User: The target is an alpha/beta hydrolase from Pseudomonadota, and the binder is a 63-residue minibinder.
Target sequence: MQTTEVDQRLIDIDPRLTMVLVPGLRDSDDEHWQSHWERRFPFWRRIRQKEWYQADLDRWVLAIRRELATCDRPVVLIGHSFGALAACHVVQQGMEGIAGVMLVAPAEPMRFEIEDRIQAEPLAVPSLAFASHNDPLMTFSRAEYWARAWGSDLVDVGEGGHINAESGFGKWEYGLQRLAAFAGQLSPAT
Starting binder: NRRATARDHAERFKREALERGRDFAERAIDFLREHFPGQFGEIRRELQERFGDDEFLREVLAR
The structures are models, and every effect on binding discussed here comes from a computed score of the interface, not from an experiment. The first mutant carries A4N and E34P, plus A28V. How does it fare?

Advisor: It is expected to be a much weaker binder, so the starting design remains the best design so far. In the start, A28 and E34 sit on helix 2, against the target's F43 and M1, while A4 on helix 1 only grazes P15. The mutant has no reliably predicted placement, so its new contacts can't be read. Proline fits poorly inside a helix, which may contribute, but the three edits aren't separated.

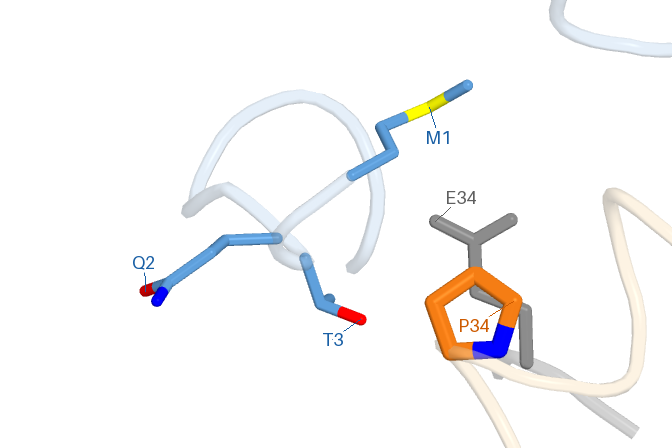
Close-up of E34P, old side chain gray and new one orange, with the target's M1, Q2 and T3 in blue. Dashes in these pictures mark polar contacts in a single prediction; the text follows the consensus of the predictions, so the two can differ.

User: Next come R15K on helix 1, and R27M and E34Q on helix 2. What happens?

Advisor: The modelled interaction gets stronger, and this mutant becomes the best design so far. K15 keeps the salt bridge to the target's D72, and the crowding of R15 against the like-charged R73 is no longer seen. M27 still rests on P42, and Q34 still covers M1. Losing that repulsion may help, though the contacts change too little to say which edit matters.

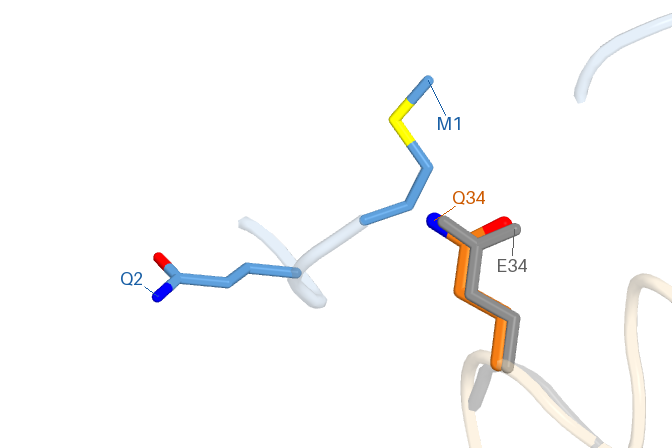
Close-up of E34Q, with the target's M1 and Q2.

User: And R20K, F24L and H35Q, made on that design?

Advisor: The prediction is a much weaker binder, and the best design so far stands. Before the edits, R20 hydrogen-bonds to the backbone of the target's P42 and W44, F24 lies on P42 and F43, and H35 hydrogen-bonds to T3 while touching D7 and I11. Afterwards the model can't settle the binder on the target. Leucine lacks phenylalanine's aromatic ring, a possible loss beside F43, but the blame can't be divided.

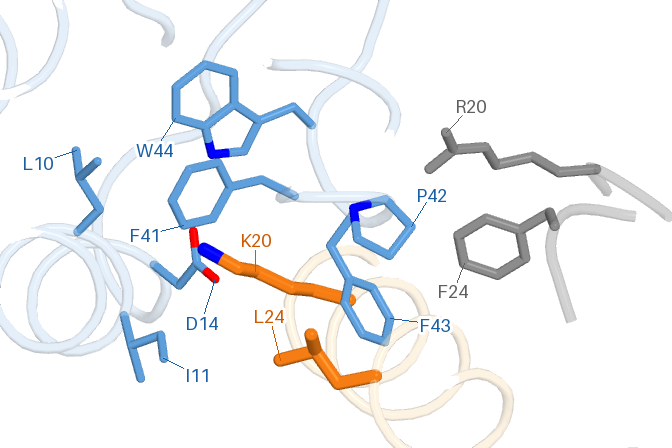
R20K and F24L laid onto the earlier design's pose, near the target's L10, I11, D14, F41, P42, F43 and W44.

User: What about R12I, R20K and Q34E?

Advisor: Again the modelled interaction gets much weaker, and the mutant is not carried forward. R12, on helix 1, forms a salt bridge with the target's D14 and lies against F43. Isoleucine has no charge to offer D14, which probably hurts. No dependable new contacts are predicted for any of the three edits, so their shares stay unknown.

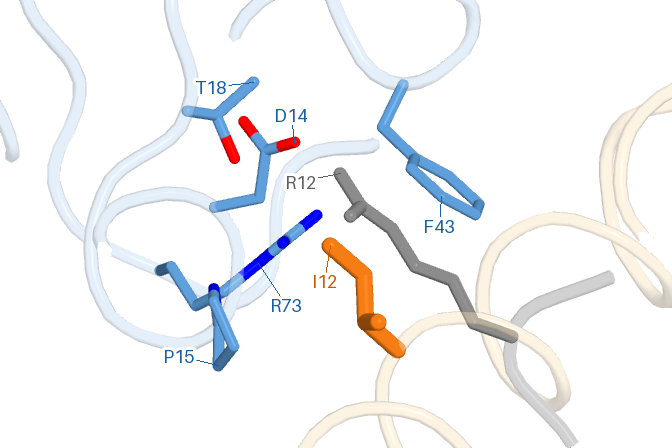
Close-up of R12I, with the target's D14, P15, T18, F43 and R73.

User: Now three edits along helix 1: K15Q, E19Y and R20K.

Advisor: This mutant is expected to be a weaker binder, so the best design so far is unchanged. This time the binding pose survives. K20 keeps the hydrogen bonds to the backbone of the target's P42 and W44. Q15 only brushes D72, and Y19 swaps E19's salt bridge with R45 for contact with R48 and T70, plus a hydrogen bond from its own backbone to R48. The likely cost is charge: both new side chains are neutral where the old ones paired with opposite charges.

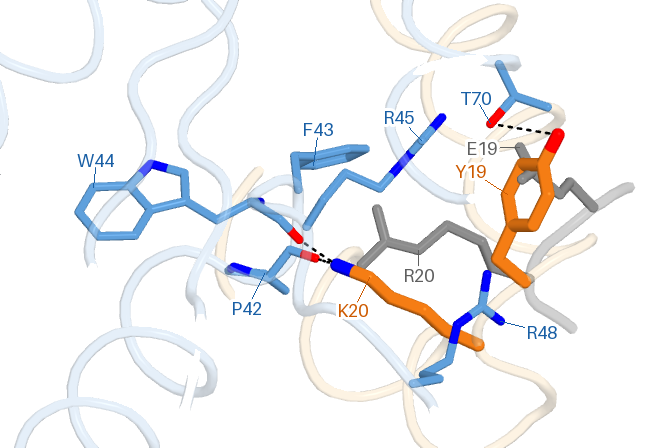
Close-up of R20K and E19Y, with the target's P42, F43, W44, R45, R48 and T70.

User: How about K15H, F24L and F31L?

Advisor: A much weaker binder is predicted, and the mutant is dropped. F31, on helix 2, normally reaches the target's I11, F41, P42 and F43, next to F24's contacts with P42 and F43. With the edits, no trustworthy interface is modelled. Replacing two aromatic rings with leucines may weaken this greasy patch, but K15H changes at the same time.

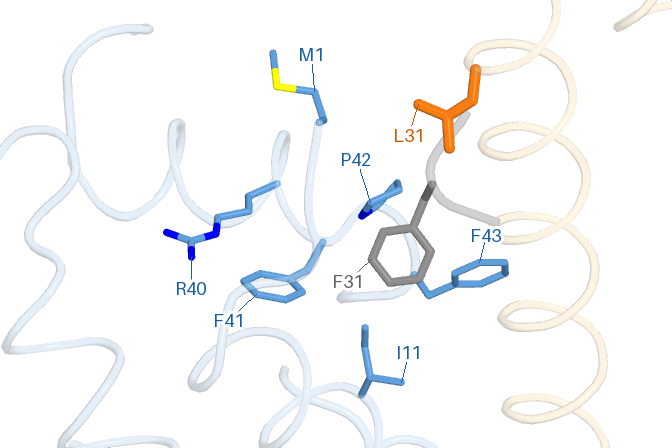
F31L laid onto the earlier design's pose, near the target's M1, I11, R40, F41, P42 and F43.

User: And R3Y with F31I and H35Y?

Advisor: The modelled interaction again becomes much weaker, leaving the best design so far in place. R3 has no steady target contact to lose. F31 and H35 do: F31 has its hydrophobic patch, and H35 has its hydrogen bond to the target's T3. The new pose is too uncertain to show what replaces them. Isoleucine is smaller than phenylalanine and not aromatic, so it may fill the patch less well.

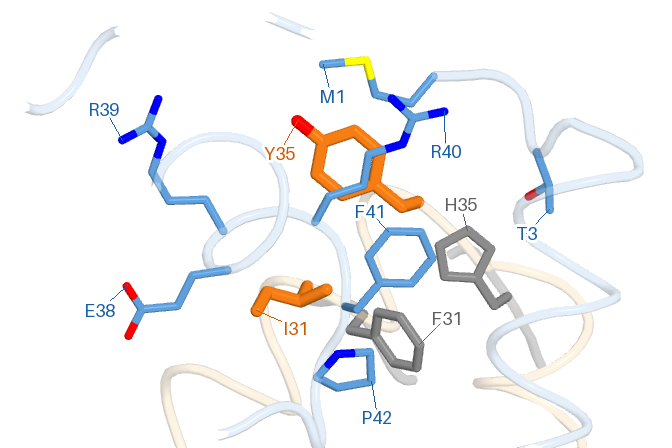
Close-up of F31I and H35Y, with the target's M1, T3, E38, R39, R40, F41 and P42.

User: Try K15E, E16K and Q34V.

Advisor: This one is expected to be a far weaker binder, so it isn't kept. V34 still covers the target's M1. On helix 1, E15 loses the salt bridge to D72, and K16 loses the one to R45. K16 does hydrogen-bond to the backbone of P42 and W44, but R20 gives up those same bonds. The probable problem is reversed charge: E15 is now negative near D72, and K16 positive near R45.

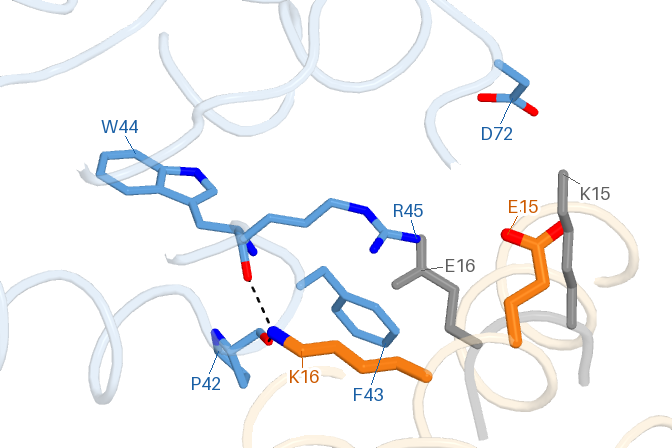
Close-up of E16K and K15E, with the target's P42, F43, W44, R45 and D72.

User: What do K15R, L18P and M27R do?

Advisor: The modelled interaction gets stronger, and this mutant is the new best design so far. R15 keeps the salt bridge to the target's D72, though R73's like charge is close again. R27 holds P42 and adds contact with R39. P18 touches nothing on the target, just like L18. Elsewhere, T5 now meets I11 and P15, and D8 meets P15, while R12 loses its salt bridge to D14. The added contacts may explain the gain, but no single edit can be credited.

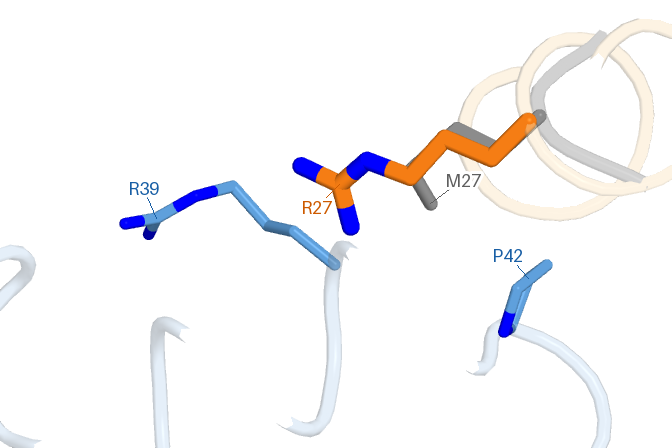
Close-up of M27R, with the target's R39 and P42.

User: On that design, what about R20D, F24V and F31V?

Advisor: Predicted binding falls sharply, and the best design so far stays. R20 had been bonding to the backbone of the target's P42 and W44, with F24 and F31 covering the neighbouring hydrophobic surface. No reliable pose remains. The two valines are much smaller than phenylalanine and probably cover less of that surface, while D20 also reverses a charge.

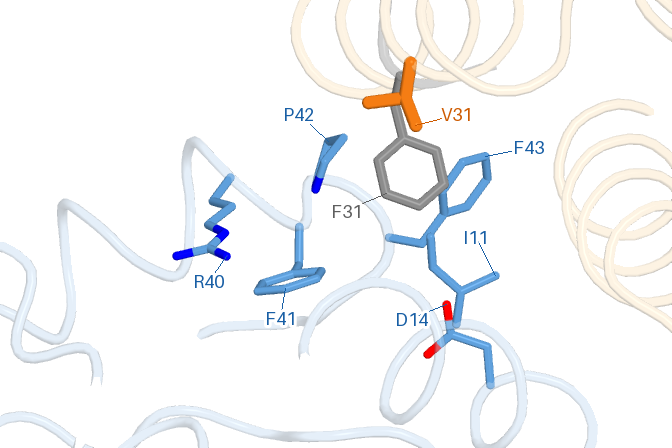
F31V laid onto the earlier design's pose, near the target's I11, D14, R40, F41, P42 and F43.

User: And F13Q, R27P and F31R?

Advisor: This mutant too is expected to be a much weaker binder, and it is set aside. F13 on helix 1 and F31 on helix 2 both touch the target's F43, while R27 lies along R39 and P42. The model finds no convincing placement after the edits. Polar Q13 and charged R31 probably suit this hydrophobic surface badly, and P27 may disturb the helix.

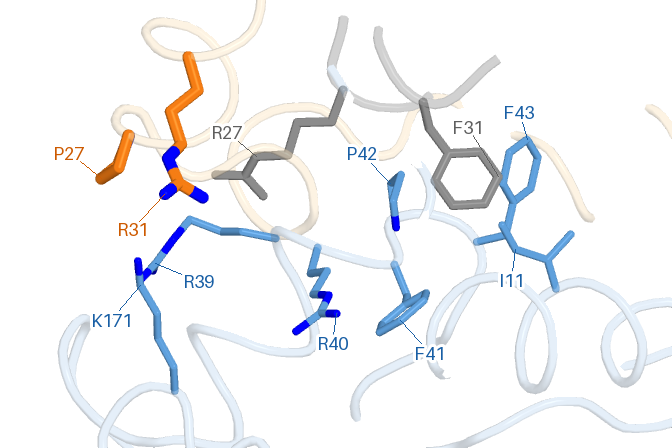
F31R and R27P laid onto the earlier design's pose, near the target's I11, R39, R40, F41, P42, F43 and K171.

User: Next, E16R, H35N and P37G.

Advisor: The modelled interaction gets weaker, so nothing is carried forward. R16 swaps a salt bridge with the target's R45 for a like charge beside it. E19 also loses its salt bridge to R45, and R20 its bonds to the backbone of P42 and W44. N35 keeps the hydrogen bond to T3 and contact with I11, but loses D7. Residue 37, in the loop, touches nothing either way. Repulsion between R16 and R45 is the likeliest cost.

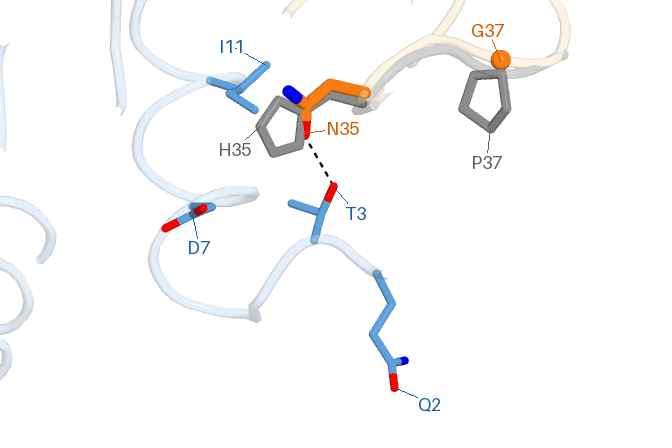
Close-up of H35N and P37G, with the target's Q2, T3, D7 and I11.

User: What about R20Y, F24M and F31M?

Advisor: A much weaker binder is predicted, and the best design so far holds. The edits replace R20's bonds to the target's backbone and both helix 2 phenylalanines. Their new contacts can't be trusted, because the pose is lost. Methionine is hydrophobic but not aromatic, so greasiness alone may not be enough here, although R20Y could also be responsible.

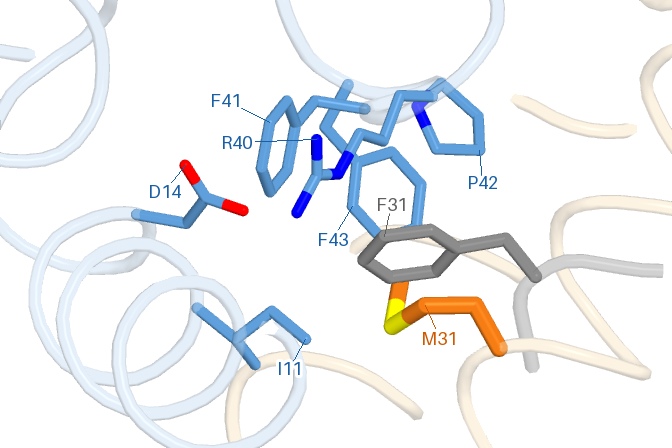
Close-up of F31M, with the target's I11, D14, R40, F41, P42 and F43.

User: And E19D, R20I and F24A?

Advisor: It is expected to be a weaker binder, and it isn't adopted. D19 and I20 make no steady contact with the target, so the salt bridges to R45 and R48 and the bonds to the backbone of P42 and W44 all vanish. A24 scarcely reaches P42, though A28 now touches it. Shorter or uncharged side chains probably can't replace what was there.

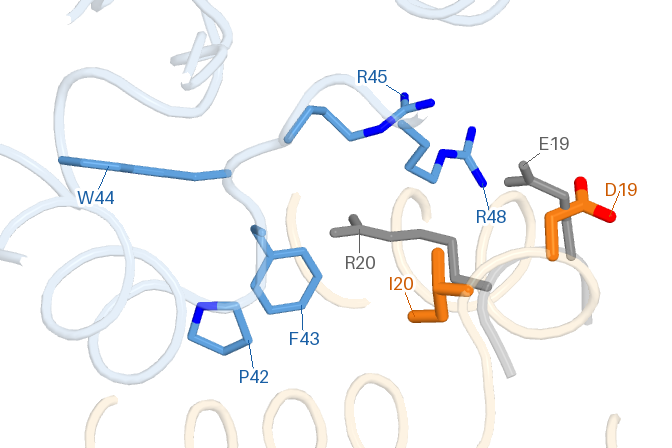
Close-up of R20I and E19D, with the target's P42, F43, W44, R45 and R48.

User: Then T5V, H9R and E19W, all on helix 1?

Advisor: Predicted binding is about level, so the best design so far is kept. V5 still touches the target's I11 and P15. R9 replaces H9's hydrogen bond to D14 with a salt bridge, but sits near the like-charged R73. W19 lies on R45 and T70, without E19's salt bridges to R45 and R48. Gains and losses may roughly cancel.

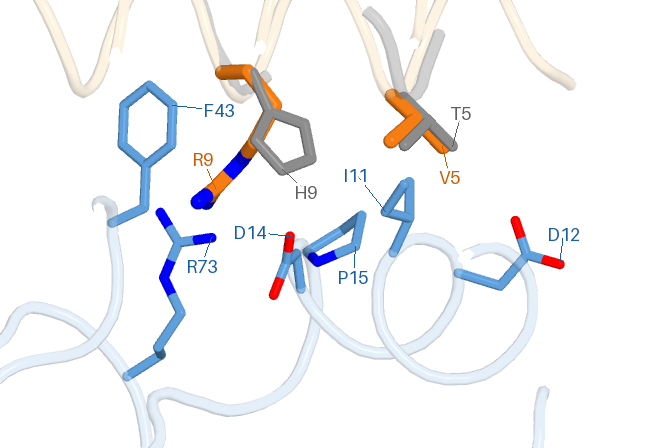
Close-up of H9R and T5V, with the target's I11, D12, D14, P15, F43 and R73.

User: Which design ends up best, and what does this target want from a binder?

Advisor: The mutant with K15R, L18P and M27R is the overall best, and is predicted to bind far more strongly than the start. Since positions 15 and 27 return to arginine, it differs from the start only by L18P and E34Q.
Final binder: NRRATARDHAERFKREAPERGRDFAERAIDFLRQHFPGQFGEIRRELQERFGDDEFLREVLAR

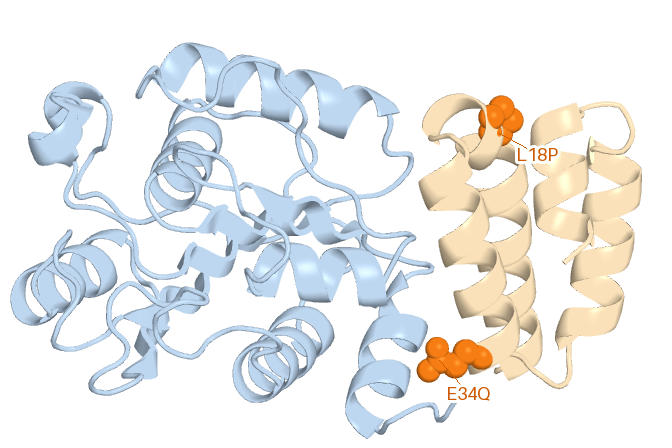
The whole final complex, target pale blue and binder pale orange, with the side chains that differ from the start as orange spheres.

The predictions favor aromatic side chains at F24 and F31, over the target's I11, F41, P42 and F43. Every replacement tried there came in a weaker mutant, always with other edits. F13 probably belongs to the same hydrophobic patch.

Around it, charge should be matched. Position 15 favors lysine or arginine facing D72, and position 16 favors glutamate facing R45. E19 pairs with R45 and R48, yet tryptophan there appears in a mutant that holds level, so that position may be more flexible. R20 is best kept for its bonds to the backbone of P42 and W44. Lysine can make them too, but no mutant carrying it improves.

At the edge, H35 is worth keeping for T3, and glutamine at 34 suits M1. Avoid reversed charges on helix 1, small or polar replacements for the phenylalanines, and proline at 27 or 34. P18 is the exception: it sits in the best design without touching the target, so the contacts don't explain its role.